The target is an AcrR family transcriptional regulator from Crossiella. Its site combines a largely hydrophobic surface, formed by several helices, with flanking loops rich in charged residues. A 73-residue minibinder lays two helices against it. All structures and effects on binding described here come from a predictive model, not from laboratory tests.

Target sequence: MVVDETGAVRRRRRAPAMSPEQRRTEIIRSTLPLLATHGLNVTTSQIAKAAGIAEGTVFRAFADKTELITACVEAALRVDELVDQLTAIPPEGPLPGRLAAAVGTMDAYFFRMGSVLSTLATTGYRLDDAKHRAQTKQTERLEHLRPVLTAVAGLLGADGARLRVPTEQAVRFLFGLVVSSGLGRAPRQLDQAEIDDVVGFFLHGALTN

Starting binder: SDLEDLRSLFFYALGLLPFIYMILYDRFKGDPKILKKIDKLFLKIFYKIIDDYAKMHKKLSKEEKDKDDDDDE

Predicted complex (target, then binder):
């Protein structure tokens, strides 16, 4: 609570005026890192502590832990945050830097998704259970990956005219390089040198002289 | 280790799935009925990848435990 200069008590903008949807989103955001570490072993006490709220508030937002975990899986599969991050990359500056930011952003997203899903799977979460399957069928979709490619195409900007191939094809090649860069090694995020190698390989192959 | 190799394969399979989906989406984006079938197929594959990973992880974890018990003899 914040007291303004007239002495009136006003609630802080982000905390108590949340809609039920905003409340659910805040809890999901706080829970996702815990799932990557604990999977189904995460406790509602840990979730409440991470979100800075009472346990009762978690249960008012979600009927049970299963509903919360399913919502977290759906959130981990959504690409809206990835698209927002890619779109927020400044369009100014050298192309290699812009693409390095894009590659790093895409790599971090896939690593987080894989980490959450692998730890959930090994701690007993079953996406194909009748209850989980029914909930997931209503909300889970893969169709949103297209905006990722559009956002990356936007980062090419005027440099798209310099490509050896149509822009859409070049962007798919870059996406393929990001996906394949983790092959044959233990799962981890790319370091900066690896990101720069992907961008260098892409630019030397994709641009005309 | 076998468990680290399995985890690497899982991450790779999860990364390949959206890549292949985008190729098929571009190919069939004018036909909503075909796209619905593709969506159902890829969702089934996604669930199968996760289920198979969990089963193999349990199997390999048991084999590592049995190996450690034998080594203690």
């Amino acid at each position: 609570m914040v007291v303004d200069e007239t002495g009136a008590v006003r609630r802080r903008r982000r905390a108590p005026a949340m809609s039920p949807e905003q409340r659910r989103t805040e809890i999901i955001r706080s829970t996702l890192p815990l799932l990557a570490t604990h999977g189904l072993n995460v406790t509602t006490s840990q979730i409440a502590k991470a979100a800075g709220i009472a346990e009762g508030t978690v249960f008012r937002a979600f009927a049970d832990k299963t509903e919360l975990i399913t919502a977290c899986v759906e959130a981990a599969l959504r690409v809206d945050e990835l698209v927002d991050q890619l779109t927020a990359i400044p369009p100014e500056g050298p192309l290699p830097g812009r693409l390095a930011a894009a590659v790093g952003t895409m790599d971090a997203y896939f690593f987080r998704m894989g980490s959450v899903l692998s730890t959930l799977a090994t701690t007993g979460y079953r996406l194909d259970d009748a209850k989980h399957r029914a909930q997931t069928k209503q909300t889970e979709r893969l169709e949103h990956l297209r905006p990722v490619l559009t956002a990356v195409a936007g980062l090419l900007g005027a440099d798209g005219a310099r490509l050896r191939v149509p822009t859409e094809q070049a962007v798919r090649f870059l996406f393929g390089l990001v996906v394949s860069s983790g092959l044959g090694r233990a799962p981890r995020q790319l370091d900066q040198a690896e990101i720069d190698d992907v961008v260098g390989f892409f630019l030397h192959g994709a641009l005309t002289n | 280790s076998d468990l680290e190799d399995l985890r690497s394969l899982f991450f790779y399979a999860l990364g390949l799935l959206p890549f292949i989906y985008m190729i098929l989406y571009d190919r069939f984006k004018g036909d909503p009925k075909i796209l619905k079938k593709i969506d159902k197929l890829f969702l089934k594959i996604f669930y199968k990848i996760i289920d198979d990973y969990a089963k193999m992880h349990k199997k390999l974890s048991k084999e590592e435990k049995d190996k450690d018990d034998d080594d203690d003899e």

The binder's first helix runs from target Pro187 and Ser118 toward Leu145 and Arg172, while its second faces target Leu77, Leu117 and Leu127. Each candidate is compared with the parent sequence, the best design up to that point.

## Candidate 1: Pro18Leu

Binder Pro18, in the first helix, rests on target Leu145. Following Pro18Leu, predicted binding is essentially unaltered, and the parent sequence stays. The leucine reaches target Phe110 and Met113 instead, while binder Leu14 loses target Leu117. One set of hydrophobic contacts seems to be traded for another.

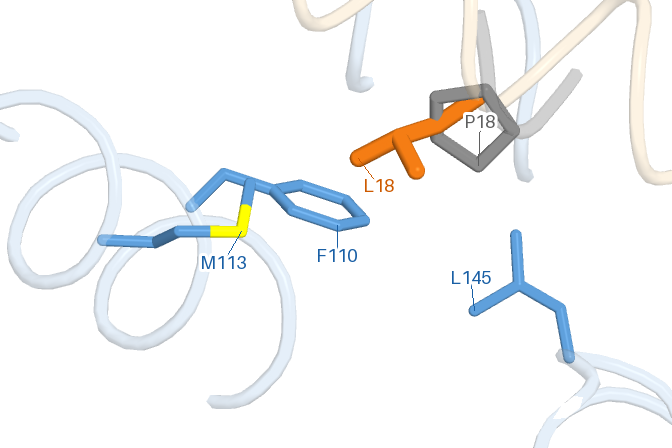
Pro18Leu, with the old side chain gray, the new one orange, and target Phe110, Met113 and Leu145 blue. Throughout, dashed lines are the polar contacts of just the one model drawn; the description keeps to bonds found in a majority of the models.

## Candidate 2: Phe11Leu and Gly15Leu

In the first helix, Phe11 lies against target Phe111, Gly114, Ser115 and Pro187, and Gly15 grazes target Val179. If both become leucine, binding is expected to weaken, so neither substitution is kept. Leu11 retains only Gly114 and Pro187, while Leu15 meets target Phe110 and Val179. Lost aromatic packing is a plausible cause, though crowding at position 15 could contribute.

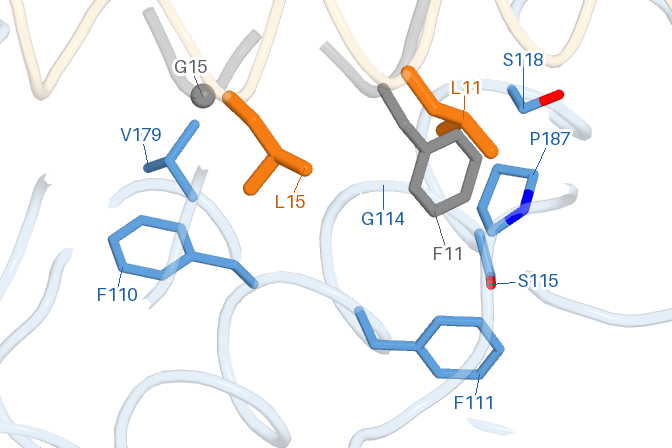
Phe11Leu and Gly15Leu beside target Phe110, Phe111, Gly114, Val179 and Pro187.

## Candidate 3: Leu43Trp and Tyr47Ile

In the second helix, Leu43 touches target Glu140 and Tyr47 touches target Leu127. Per the model, binding moves upward after Leu43Trp and Tyr47Ile, and both enter the parent sequence. Trp43 spans target Leu77, Leu127 and Arg141, Ile47 meets Leu127 and Asp128, and binder Phe46 also gains Leu127. Moving the large ring one helical turn may fit these loops better, but neither substitution can be credited alone.

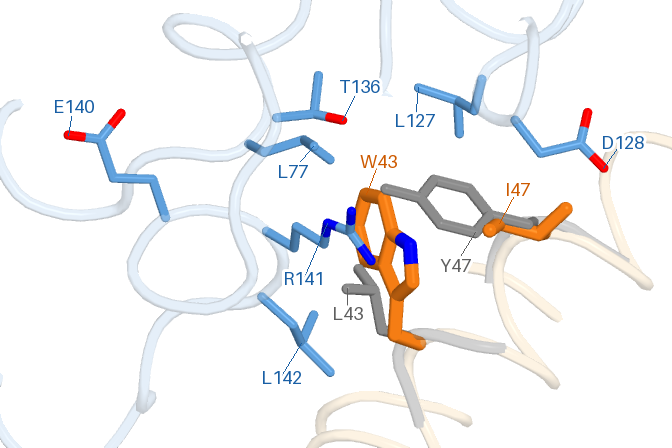
Leu43Trp and Tyr47Ile among target Leu77, Leu127, Asp128, Glu140 and Arg141.

## Candidate 4: Tyr25Glu

Tyr25, in the first helix, leans on target Arg146. Tyr25Glu improves predicted affinity and is carried forward. Glu25 lies against target His144, as binder Met22 now does too. Binder Leu17 gains target Leu142, and Ser8 adds a hydrogen bond to the backbone of target Gly184. An acid may suit the positive charge of nearby Arg146, although Glu25 makes no salt bridge in this structure.

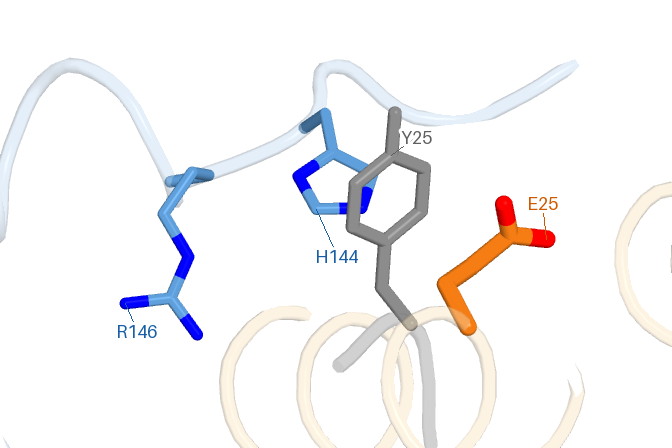
Tyr25Glu beside target His144 and Arg146.

## Candidate 5: Tyr12Phe and Asp51Asn

Binder Tyr12 covers target Val179, Ser180 and Leu183. Asp51, in the second helix, forms a salt bridge with target Arg126 but sits near the like-charged Asp128. On this prediction, Tyr12Phe with Asp51Asn would make binding no different, and the parent sequence stands. Phe12 keeps the same partners, suggesting that the hydroxyl is dispensable. Asn51 hydrogen-bonds to Asp128, which, along with relief of repulsion, may offset the lost salt bridge.

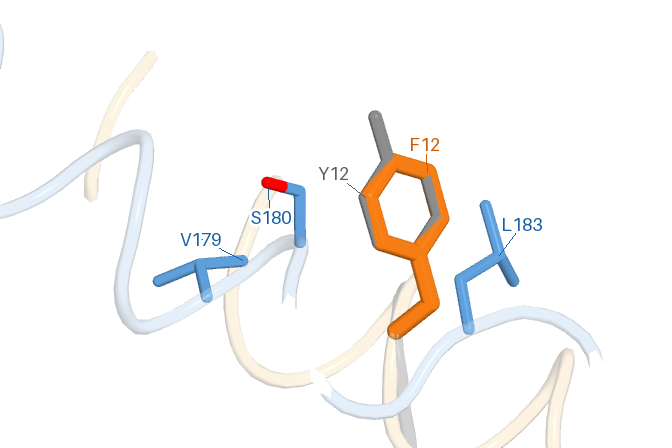
Tyr12Phe against target Val179, Ser180 and Leu183.

## Candidate 6: Ser8Gly and Ile50Val

Binder Ser8 hydrogen-bonds to the backbone of target Gly184 and Arg185 and touches Pro187, while Ile50 contacts target Leu117. Following Ser8Gly and Ile50Val, computed binding is about the same, and neither is adopted. Gly8 only brushes the loop, and Val50 shifts to target Leu127, which binder Trp43 loses. The serine's hydrogen bonds may be worth little because water can replace them.

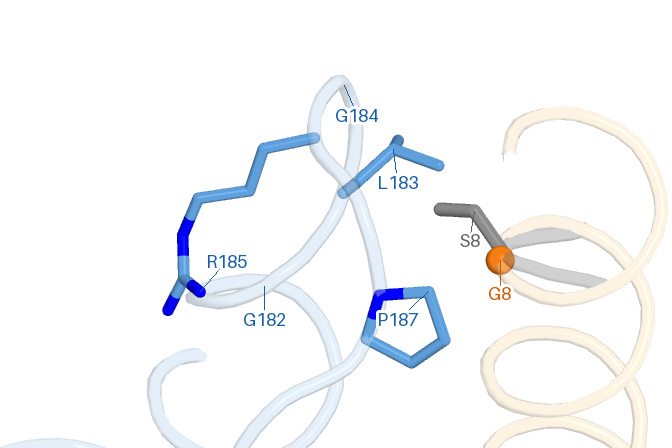
Ser8Gly beside the target loop containing Gly184, Arg185 and Pro187.

## Candidate 7: Leu17Phe and Tyr53Ser

Leu17, in the first helix, touches target Leu142, and Tyr53, in the second, covers target Ser118 and Thr122. If Leu17Phe and Tyr53Ser are introduced, binding is predicted to weaken greatly, and the pair is discarded. The model cannot place this binder reliably, so no contacts explain the result. Crowding at position 17 and loss of the ring at 53 are both possible causes.

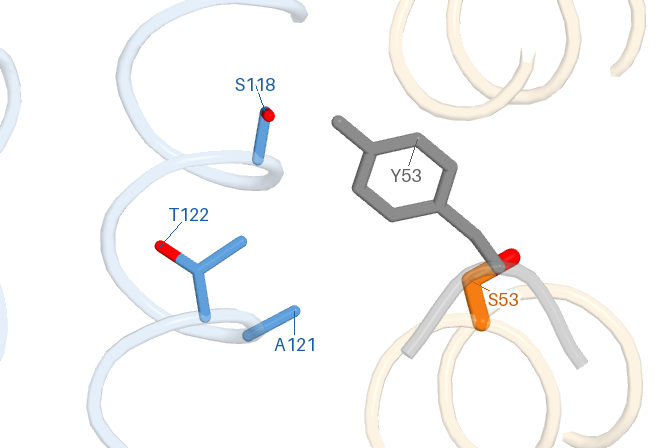
Tyr53Ser with target Ser118, Ala121 and Thr122.

## Candidate 8: Leu16Val and Asp51Trp

Binder Leu16 scarcely reaches target Val179, while Asp51 pairs with target Arg126 near Asp128. Modelled binding moves downward after Leu16Val and Asp51Trp, so the parent sequence is retained. Val16 remains marginal, and Trp51 lies against Arg126 without a salt bridge. Because Asn51 also lacks that bridge and is tolerated, tryptophan's bulk or valine's poorer helix propensity seems a likelier cause.

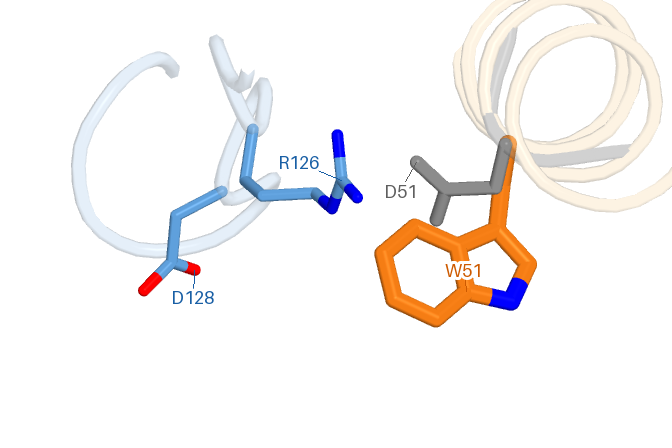
Asp51Trp beside target Arg126 and Asp128.

## Candidate 9: Trp43His and Ile47Val

In the parent sequence, Trp43 contacts target Leu127, Glu140, Arg141 and Leu142, and Ile47 contacts Leu127 and Asp128. Trp43His with Ile47Val leaves predicted affinity much as it is, and neither is kept. His43 retains only Glu140, while Val47 keeps both partners. The earlier gain at these positions may therefore owe less to tryptophan's broad reach than to having some ring at 43 or a smaller residue at 47.

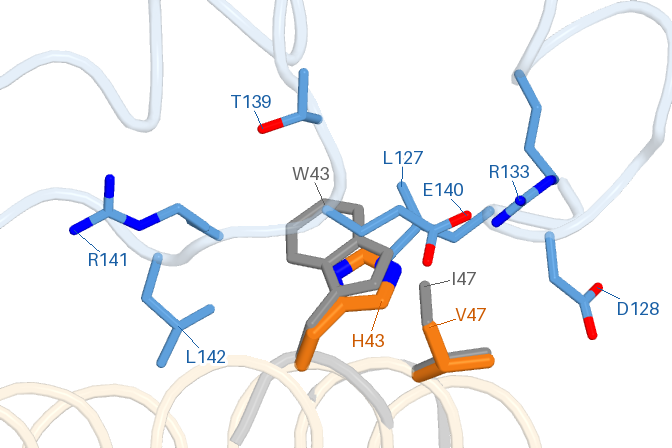
Trp43His and Ile47Val among target Leu127, Asp128, Glu140, Arg141 and Leu142.

## Candidate 10: Phe46Leu

Phe46, in the second helix, sits among target Leu77, Leu117, Leu127 and Leu142. On this prediction, Phe46Leu would make binding weaker, so phenylalanine stays. Leu46 reaches only Leu77 and Leu127, and the first helix loses contacts with target Leu142 and His144. The larger ring appears necessary to bridge this leucine cluster.

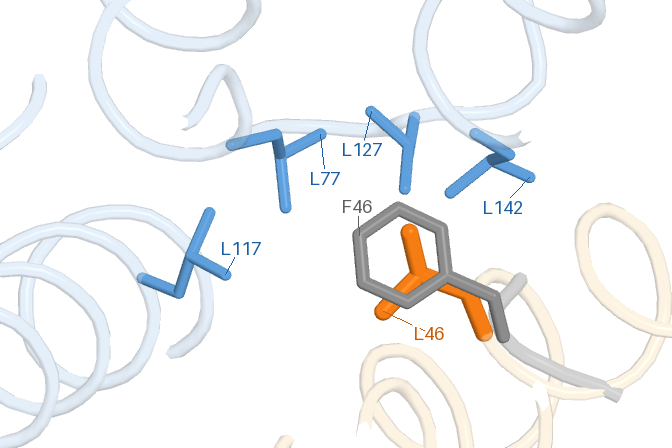
Phe46Leu amid target Leu77, Leu117, Leu127 and Leu142.

## Candidate 11: Tyr21Phe

Tyr21, in the first helix, rests on target Leu142. Following Tyr21Phe, predicted binding is reduced, and the substitution is dropped. Phe21 finds no consistent partner, binder Leu17 loses Leu142, and Met22 and Glu25 lose target His144. The hydroxyl may help seat the helix against this loop, although no hydrogen bond is seen to account for it.

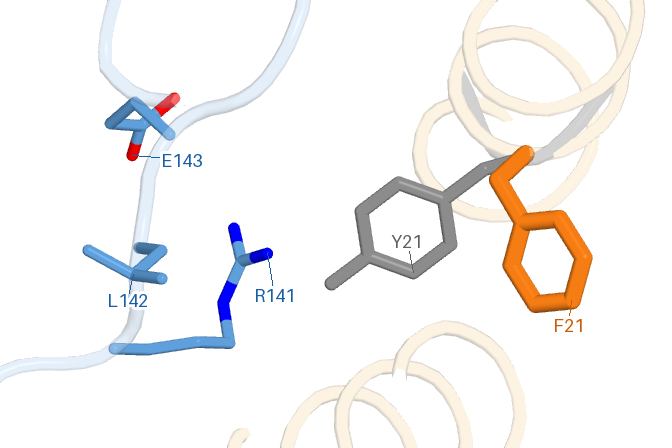
Tyr21Phe beside target Arg141, Leu142 and Glu143.

## Candidate 12: Ser8Phe and Ile50Phe

Binder Ser8 bonds to the target backbone at Gly184 and Arg185, and Ile50 touches target Leu117. If both become phenylalanine, binding is expected to stay about the same, and the parent sequence remains. Phe8 exchanges the hydrogen bonds for contact with target Leu183 and Gly184. Phe50 spreads over target Leu117, Leu120, Ala121, Tyr125 and Leu127. Contacts lost by binder Tyr12 and Met22 may offset this added packing.

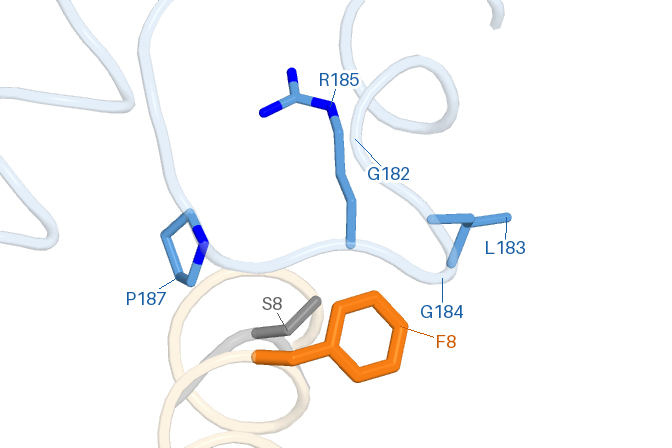
Ser8Phe beside target Leu183, Gly184, Arg185 and Pro187.

## Candidate 13: Ala54Pro

Ala54, late in the second helix, touches target Ala121. Per the model, binding moves neither up nor down after Ala54Pro, which is not adopted. Pro54 keeps Ala121 and adds target Arg126, while binder Asp51 gains a hydrogen bond to the backbone of target Leu127 and Phe46 loses target Leu117. Proline usually strains a helix, but gains and losses appear to balance here.

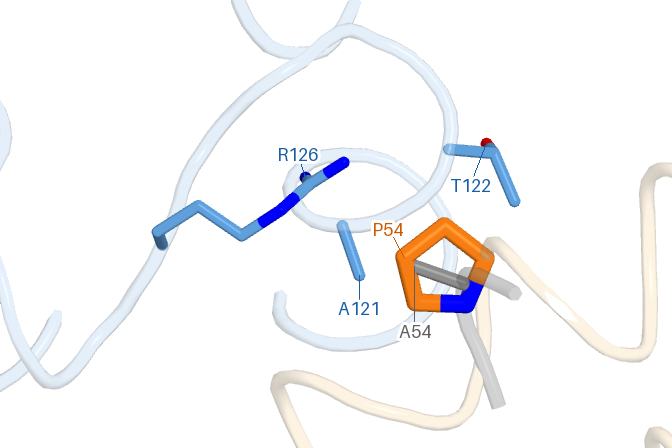
Ala54Pro near target Ala121, Thr122 and Arg126.

## Candidate 14: Gly15Ala

Binder Gly15 makes only glancing contact with target Phe110, Phe175 and Val179. Gly15Ala leaves computed affinity essentially unchanged, and glycine stays. The added methyl group settles against Phe110 and Val179, suggesting that there is room for a small side chain but little reward for it.

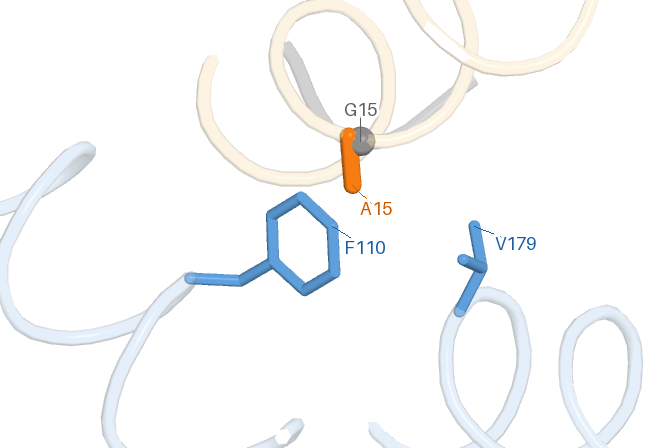
Gly15Ala facing target Phe110 and Val179.

## Candidate 15: Phe11Ile and Ile47Thr

Binder Phe11 lies against target Phe111, Gly114, Ser115 and Pro187, and Ile47 against target Leu127 and Asp128. On this prediction, Phe11Ile with Ile47Thr would make binding far weaker, and both are rejected. Ile11 retains only Gly114 and Thr47 only Leu127. A new salt bridge from binder Glu25 to target Arg146 does not compensate. As in candidate 2, loss of the flat ring at 11 is a likely cause, though the polar threonine may share the blame.

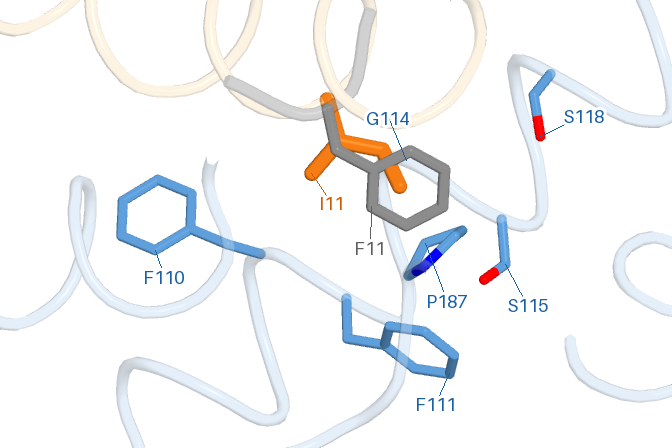
Phe11Ile against target Phe111, Gly114, Ser115 and Pro187.

## What the target favors

The best design is candidate 4, which carries Tyr25Glu, Leu43Trp and Tyr47Ile. Its predicted binding is far better than that of the starting binder, and its interface is modelled with confidence.

Final binder: SDLEDLRSLFFYALGLLPFIYMILEDRFKGDPKILKKIDKLFWKIFIKIIDDYAKMHKKLSKEEKDKDDDDDE

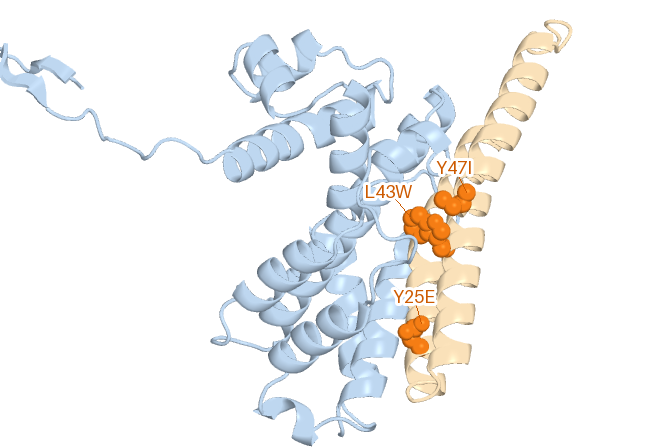
The final complex, with the target pale blue, the binder pale orange and the substituted side chains as orange spheres.

The predictions favor aromatic anchors on both binder helices. Single substitutions give the clearest support to Phe46, within the target's leucine cluster, and Tyr21, hydroxyl included, against target Leu142. Paired substitutions suggest keeping Phe11 over target Gly114 and, less certainly, Leu17 and Tyr53. Beside the target's loops, the model prefers glutamate to tyrosine at 25, and a ring at 43 combined with a compact hydrophobic residue at 47.

Binder positions 8, 12, 18, 50 and 54 accept the replacements tried without predicted gain, as do 15 with alanine and 51 with asparagine, so extra contacts alone are a poor guide. The predictions argue against exchanging the aromatic anchors for aliphatic or small polar side chains, and suggest caution with bulky residues at 15 and 51.